# Minibinder variants against thiopurine S-methyltransferase

The target is thiopurine S-methyltransferase from Azotobacter vinelandii.

Target sequence: MHEDFWQARWARDEIGFHQAQVNPYLSRHWPTLGLAPGSRVLVPLCGKSLDLAWLAGQGFAVLGVELAEKAVRDFFDEQRLIPQVDSQGVFRVYRVGSLEIRCGDFFALSAADVADCRGLYDRAALIALPTEMRERYAAHLSAILPSGCRGLLVCLDYDQTRMGGPPFAVDDHEVRRLLGTDWQVRLLEAPDVLRENWKFLQRGLDRLEERVYRLERR

Starting binder: MKLTPEQRRSIEQYIEMLEEVLKKYEPGSENGNLIRNLIESYEEILEEGDFDEDELQAQFIATLYFYLDR

In silico complex, binder last:
């Protein structure tokens, strides 16, 4: 475990400066998943999200997957870290302590690569994809992740005729259609956050739900 | 959030990439419409100089997947 390393970084980075924050649904609900300390957690299509550093700081072994190498390098630069860089198959692998980001195509990730993953965090990934690609993405997650894997999924729901996406509207029926066969799907909360999101309000939406799901791989 | 000069350059590059991808689709096709909508969203961000971080991340993901022909 490299928990102390990431905890120290969080303490230093918080002093005197607030530019971005960990997703509140992550910090609120992740502890309720009951994952053992040191569990490996998959974060698909992760970008340069602070959520990666938060998960590592909570003592998890984080596996991010990101296609854009610039986003991966920017993540480490902004964290003021120098990663060890290697190759594994088609991925370029960036690693510091318990945090690993594989730069490459998520669809190239195999069941062998994630056989020891016990956690999943999906925010901004599923909802970024058009319908046909979303189906392939969900199928791939289900095919590679082991039974008993637990996760959080954050989706949006809104009137798709008012805003075309991305991010797309992915309502409860769609979540259950994509994942319900292979996953237990439980809604944790679904607040309407439109009044807190002025850009979406300006686009004429009358509802914007952030839907947070607990997932468990059957 | 306010666009940085580097983010502006990235968005301009992604618009160019999407314009190339768009040539592969018939006018009015589903993917052609999605790509045009994505270009328009980027153009609005460039005009306003302001963006929602999660929205832009989703737009970047979609752009790269269209470009890779996924």
């Amino acid at each position: 475990m490299h928990e102390d390393f990431w905890q120290a970084r969080w303490a230093r980075d918080e002093i005197g400066f607030h530019q971005a924050q960990v997703n509140p649904y992550l910090s609120r609900h992740w502890p309720t998943l009951g994952l053992a300390p040191g569990s490996r957690v998959l974060v698909p299509l992760c970008g340069k999200s602070l959520d990666l550093a938060w998960l590592a700081g909570q003592g998890f072994a984080v596996l991010g997957v990101e296609l854009a190498e610039k986003a991966v390098r920017d993540f480490f630069d902004e964290q003021r870290l120098i990663p060890q860089v290697d190759s594994q198959g088609v991925f370029r692998v960036y690693r510091v302590g318990s945090l690993e980001i594989r730069c490459g195509d998520f669809f190239a990730l195999s069941a062998a690569d994630v056989a020891d993953c016990r956690g999943l965090y999906d925010r901004a990934a599923l909802i970024a994809l058009p319908t046909e690609m979303r189906e392939r993405y969900a199928a791939h997650l289900s095919a590679i992740l082991p039974s008993g894997c637990r996760g959080l999924l954050v989706c949006l729901d809104y009137d798709q005729t008012r805003m075309g996406g991305p991010p797309f509207a992915v309502d409860d029926h769609e979540v259950r259609r994509l994942l319900g066969t292979d996953w237990q799907v439980r809604l944790l909360e679904a607040p309407d956050v439109l009044r807190e999101n002025w850009k979406f309000l300006q686009r004429g939406l009358d509802r914007l739900e952030e839907r947070v799901y607990r997932l468990e791989r059957r | 959030m306010k666009l940085t000069p580097e983010q502006r350059r990235s968005i301009e590059q992604y618009i160019e990439m999407l314009e190339e991808v768009l040539k592969k689709y018939e006018p009015g096709s589903e993917n052609g419409n999605l790509i045009r909508n994505l270009i328009e969203s980027y153009e609005e961000i460039l005009e306003e100089g302001d963006f929602d971080e999660d929205e832009l991340q989703a737009q970047f993901i979609a752009t790269l997947y269209f470009y890779l022909d996924r």

All structures and outcomes here are computed predictions, with no affinity measurements behind them.

1. With the starting binder as the template, what does D54Q/A62Y/R70L do? It ranks far worse. In the template, D54 pairs with target R123, A62 touches target P166, and R70 bonds with target D105 and R136. The variant cannot be placed reliably, so lost salt bridges and crowding by tyrosine are only possible causes.

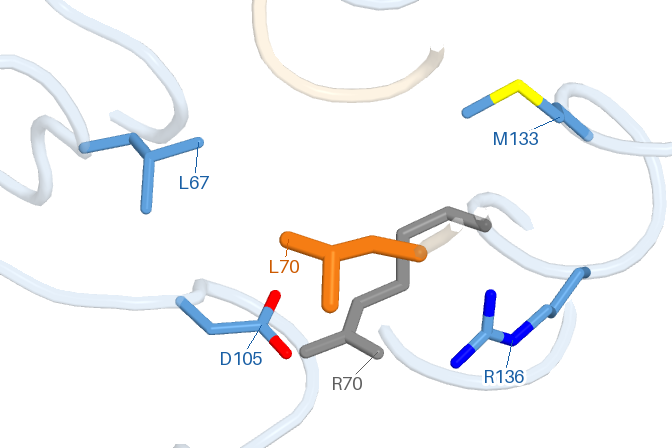
R70L, with the old side chain gray, the new one orange, and target D105, M133 and R136 blue. In every panel, a dashed line is a polar contact in that particular model; the text follows the consensus of the predictions, so the two can differ.

2. How does E44D, in helix 2, fare? Predicted affinity falls sharply. Neither side chain holds a steady target contact, so local contacts do not explain the result. Farther away, binder E6 leaves target K70, while other binder residues meet target D13, E14 and F17.

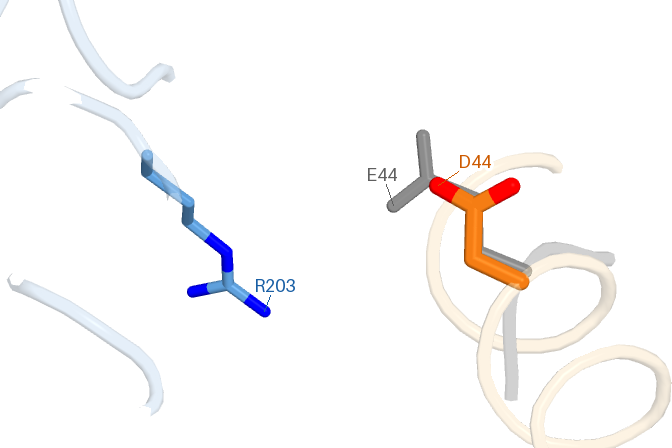
E44D beside target R203.

3. What follows from E55Q/A58V in helix 3? The variant ranks far worse. Binder position 55 stays against target P167 and F200 but loses its salt bridge to R203. V58 gives up target P166 and reaches A124 and I127. The binder shifts, perhaps into a poorer fit, though neither swap can be blamed alone.

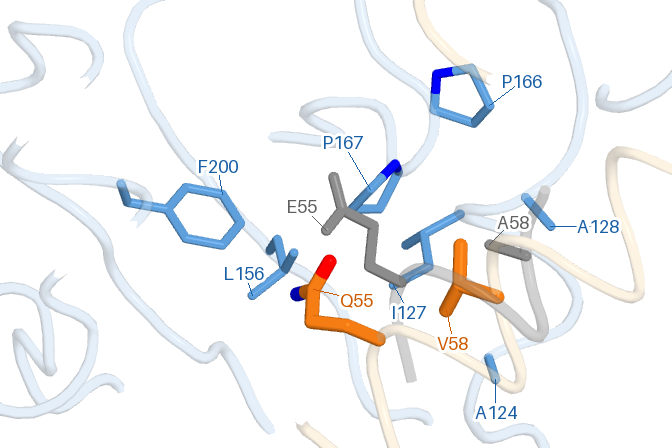
E55Q/A58V among target A124, I127, P166, P167 and F200.

4. Where does I61F/R70Q rank? Far worse than the template, with no dependable bound structure. Binder I61 had nestled against target L45 and A128, where a rigid ring may not fit. Glutamine also lacks the charge that paired R70 with target D105. Either swap could be responsible.

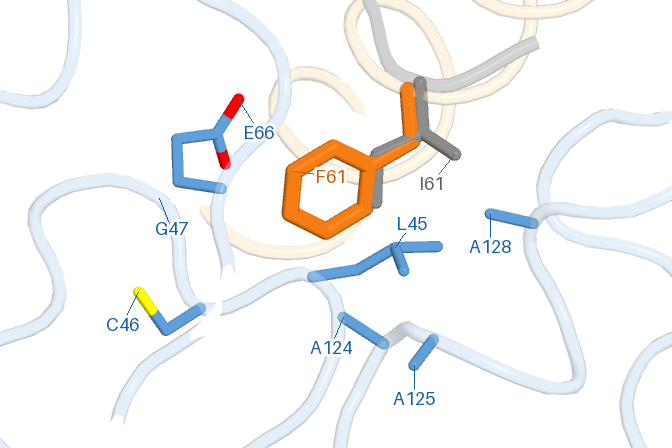
I61F near target L45, A124 and A128.

5. What is the effect of I11A/L64Y/F66A? It is predicted to be very harmful. In the template, I11 has no lasting target contact, L64 lies against target L67 and A68, and F66 covers target P130. The variant's placement is uncertain; disturbed packing, within the binder or at the interface, is plausible.

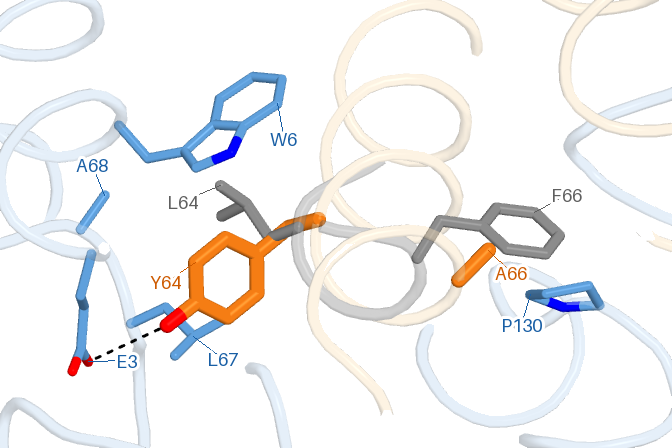
L64Y/F66A with target L67, A68 and P130.

6. How does N31Y, in helix 2, compare? It ranks far better and becomes the template. The asparagine had no steady partner on the target, whereas tyrosine rests on target P130. Aromatic rings pack well against proline, which probably explains the gain. Binder D50 also comes to touch target W198.

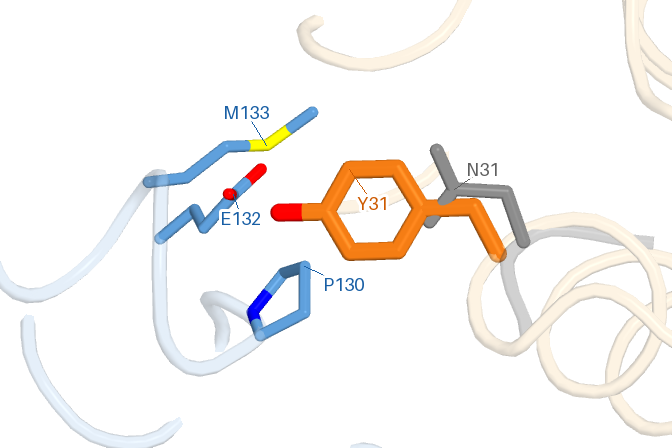
N31Y with target P130, E132 and M133.

7. What happens with D50Y/F66Y? Predicted affinity falls. Binder loop position 50 loses target W198, while Y66 keeps the phenylalanine's contacts with target P130 and M133. Binder Y31 also slips off P130. The loop change or a hydroxyl beside a nonpolar patch could be the cost.

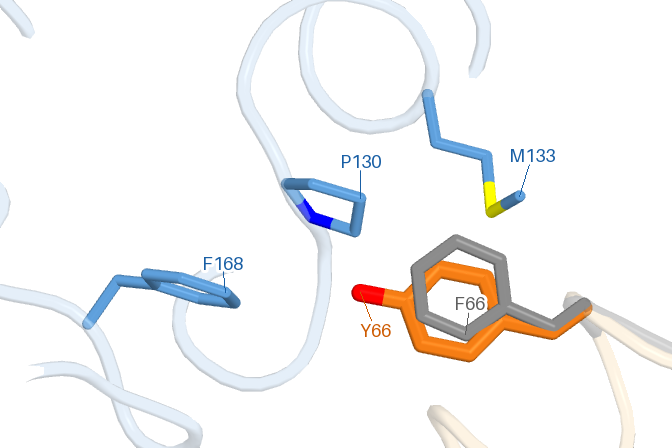
F66Y beside target P130, M133 and F168.

8. Does L64V, in helix 3, change the ranking? Yes, it ranks far worse. Leucine touches target A68 in this template, and valine touches both L67 and A68, so the local contacts offer no clear reason. Valine's branching next to the backbone may suit the helix less well.

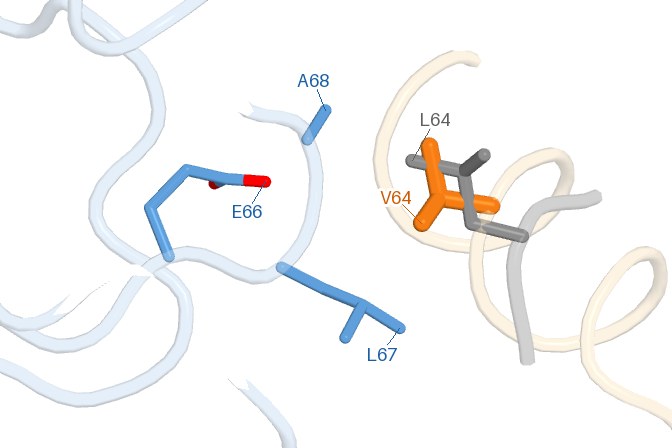
L64V with target E66, L67 and A68.

9. What does D50H do? Predicted affinity drops steeply. Histidine loses target W198, and the salt bridges from binder E48 and E55 to target K199 and R203 disappear. Since tyrosine also lost W198, aspartate may help hold this loop in a shape that fits the target.

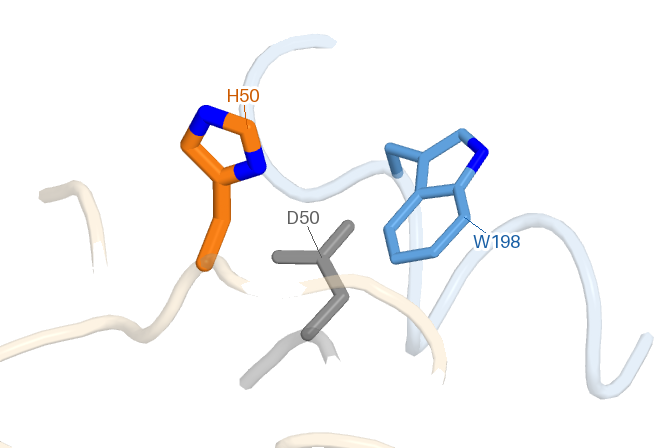
D50H and target W198.

10. How does E6G, in helix 1, turn out? It is predicted to be harmless, and the template stays. The glutamate formed a salt bridge with target K70 but sat near the like charge of D74; glycine only grazes K70. The lost attraction and relieved repulsion may roughly cancel.

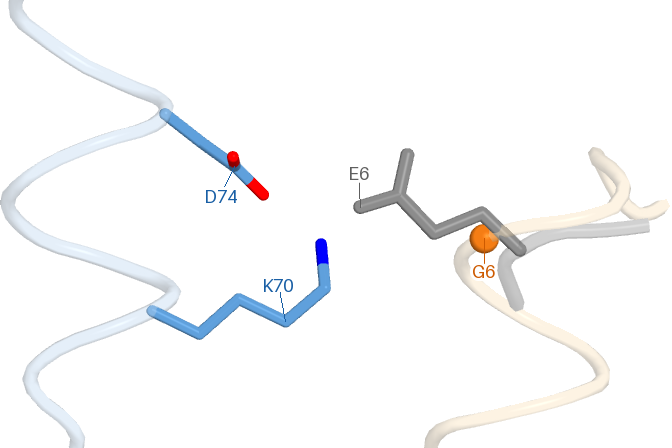
E6G near target K70 and D74.

11. What comes of S41M/F60R? It ranks better and is carried forward. Neither old residue engaged the target steadily. Now M41 lies against target G165, and R60 forms a salt bridge with target E66. Binder N37 also hydrogen-bonds to the G165 backbone, and binder E44 pairs with target R203. Added packing and charge pairing may both contribute.

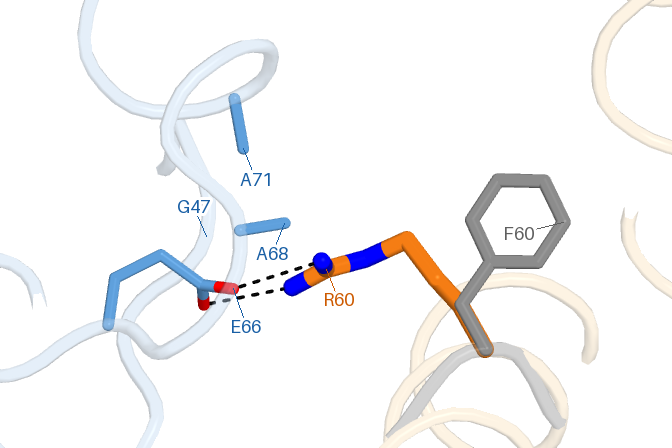
F60R with target G47, E66, A68 and A71.

12. Does Q59V, in helix 3, matter? Predicted affinity is about unchanged, so the template keeps Q59. Valine only brushes target P166, which glutamine lay against, and binder A62 loses P166 too. New contacts from binder Y31 to target E132 and binder L34 to target P130 may compensate.

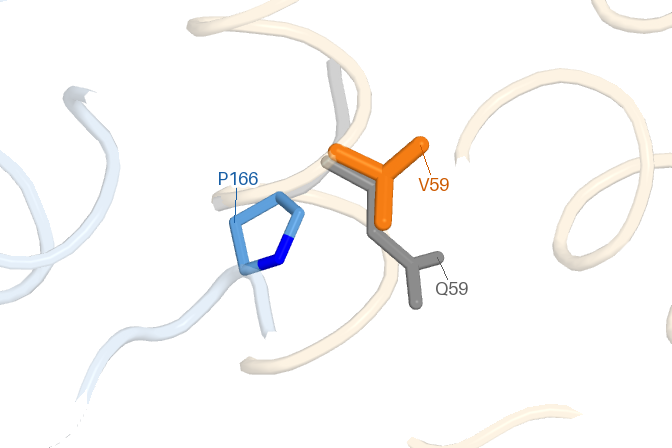
Q59V beside target P166.

13. Where does A62L/F66L/D69Y land? It ranks slightly better and becomes the template. Alanine touched only target P166, but L62 also reaches P130, M133 and F168, while binder L66 largely withdraws from that patch. Y69 trades a salt bridge with target R136 for a hydrogen bond to target D105 and contact with F107. The gains seem to narrowly outweigh the losses, though no swap is isolated.

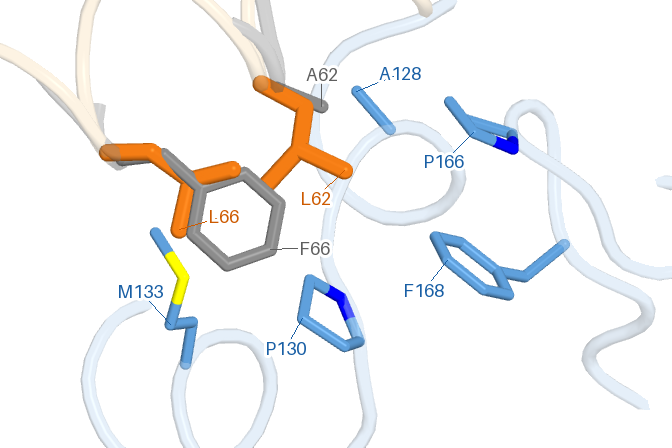
A62L/F66L among target P130, M133, P166 and F168.

14. What results from E55Y/A58F? It ranks about the same and is not kept. Y55 exchanges the salt bridge to target R203 for contact with K199 and F200, and F58 adds target A124 and I127. Binder E48 loses its pairing with K199. New packing may offset lost charge pairs, which suggests that bulk at 58 alone does not explain the fall with E55Q/A58V.

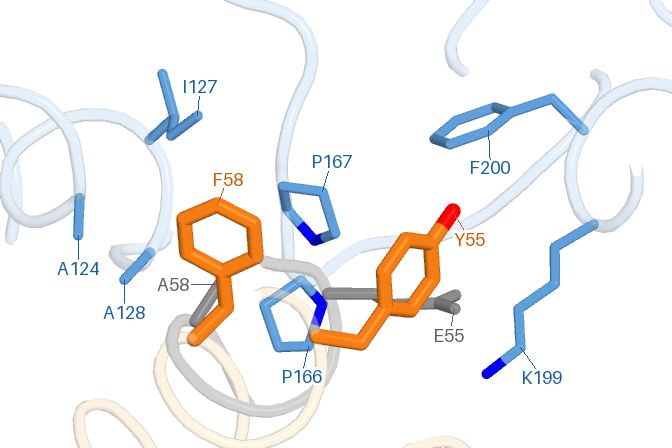
E55Y/A58F with target A124, I127, P167, K199 and F200.

The best design overall carries N31Y/S41M/F60R/A62L/F66L/D69Y. It ranks far better than the start, and its interface is predicted with confidence.

Final binder: MKLTPEQRRSIEQYIEMLEEVLKKYEPGSEYGNLIRNLIEMYEEILEEGDFDEDELQAQRILTLYLYLYR

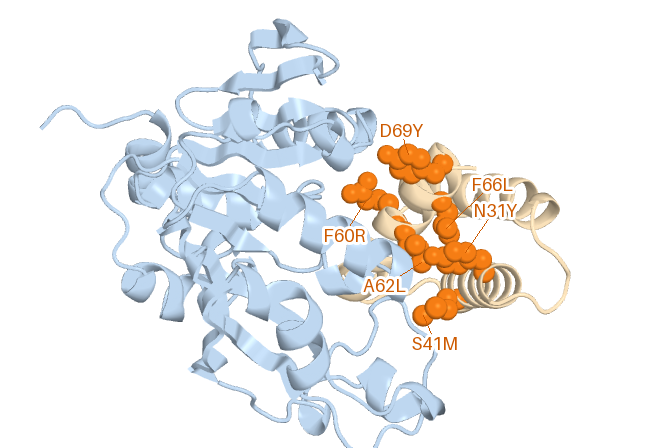
The final complex, with the target pale blue, the binder pale orange and the changed side chains as orange spheres.

The predictions favor a binder whose helices 2 and 3 cover the target's nonpolar patches. The clearest gain is an aromatic residue at binder position 31, against target P130. Methionine at 41 near target G165, leucine at 62 between target P130 and F168, and tyrosine at 69 on target F107 are supported only as parts of combined swaps. Binder L34, L38, A58, I61, Y65 and L68 supply much of the remaining packing.

Around that core, the modelled interface favors complementary charges: acidic residues at binder 48, 54 and 55 facing target K199, R123 and R203, and arginine at 60 facing target E66. Binder positions 6 and 59 tolerate the swaps tried, and 55 and 58 accept aromatic rings together.

The predictions disfavor shortening binder E44, placing valine at 64 or replacing D50, even though none of these positions contacts the target steadily in the final model. Aromatic swaps at 61, 62 and 64 also warrant caution, although each ranks poorly only in the company of other swaps.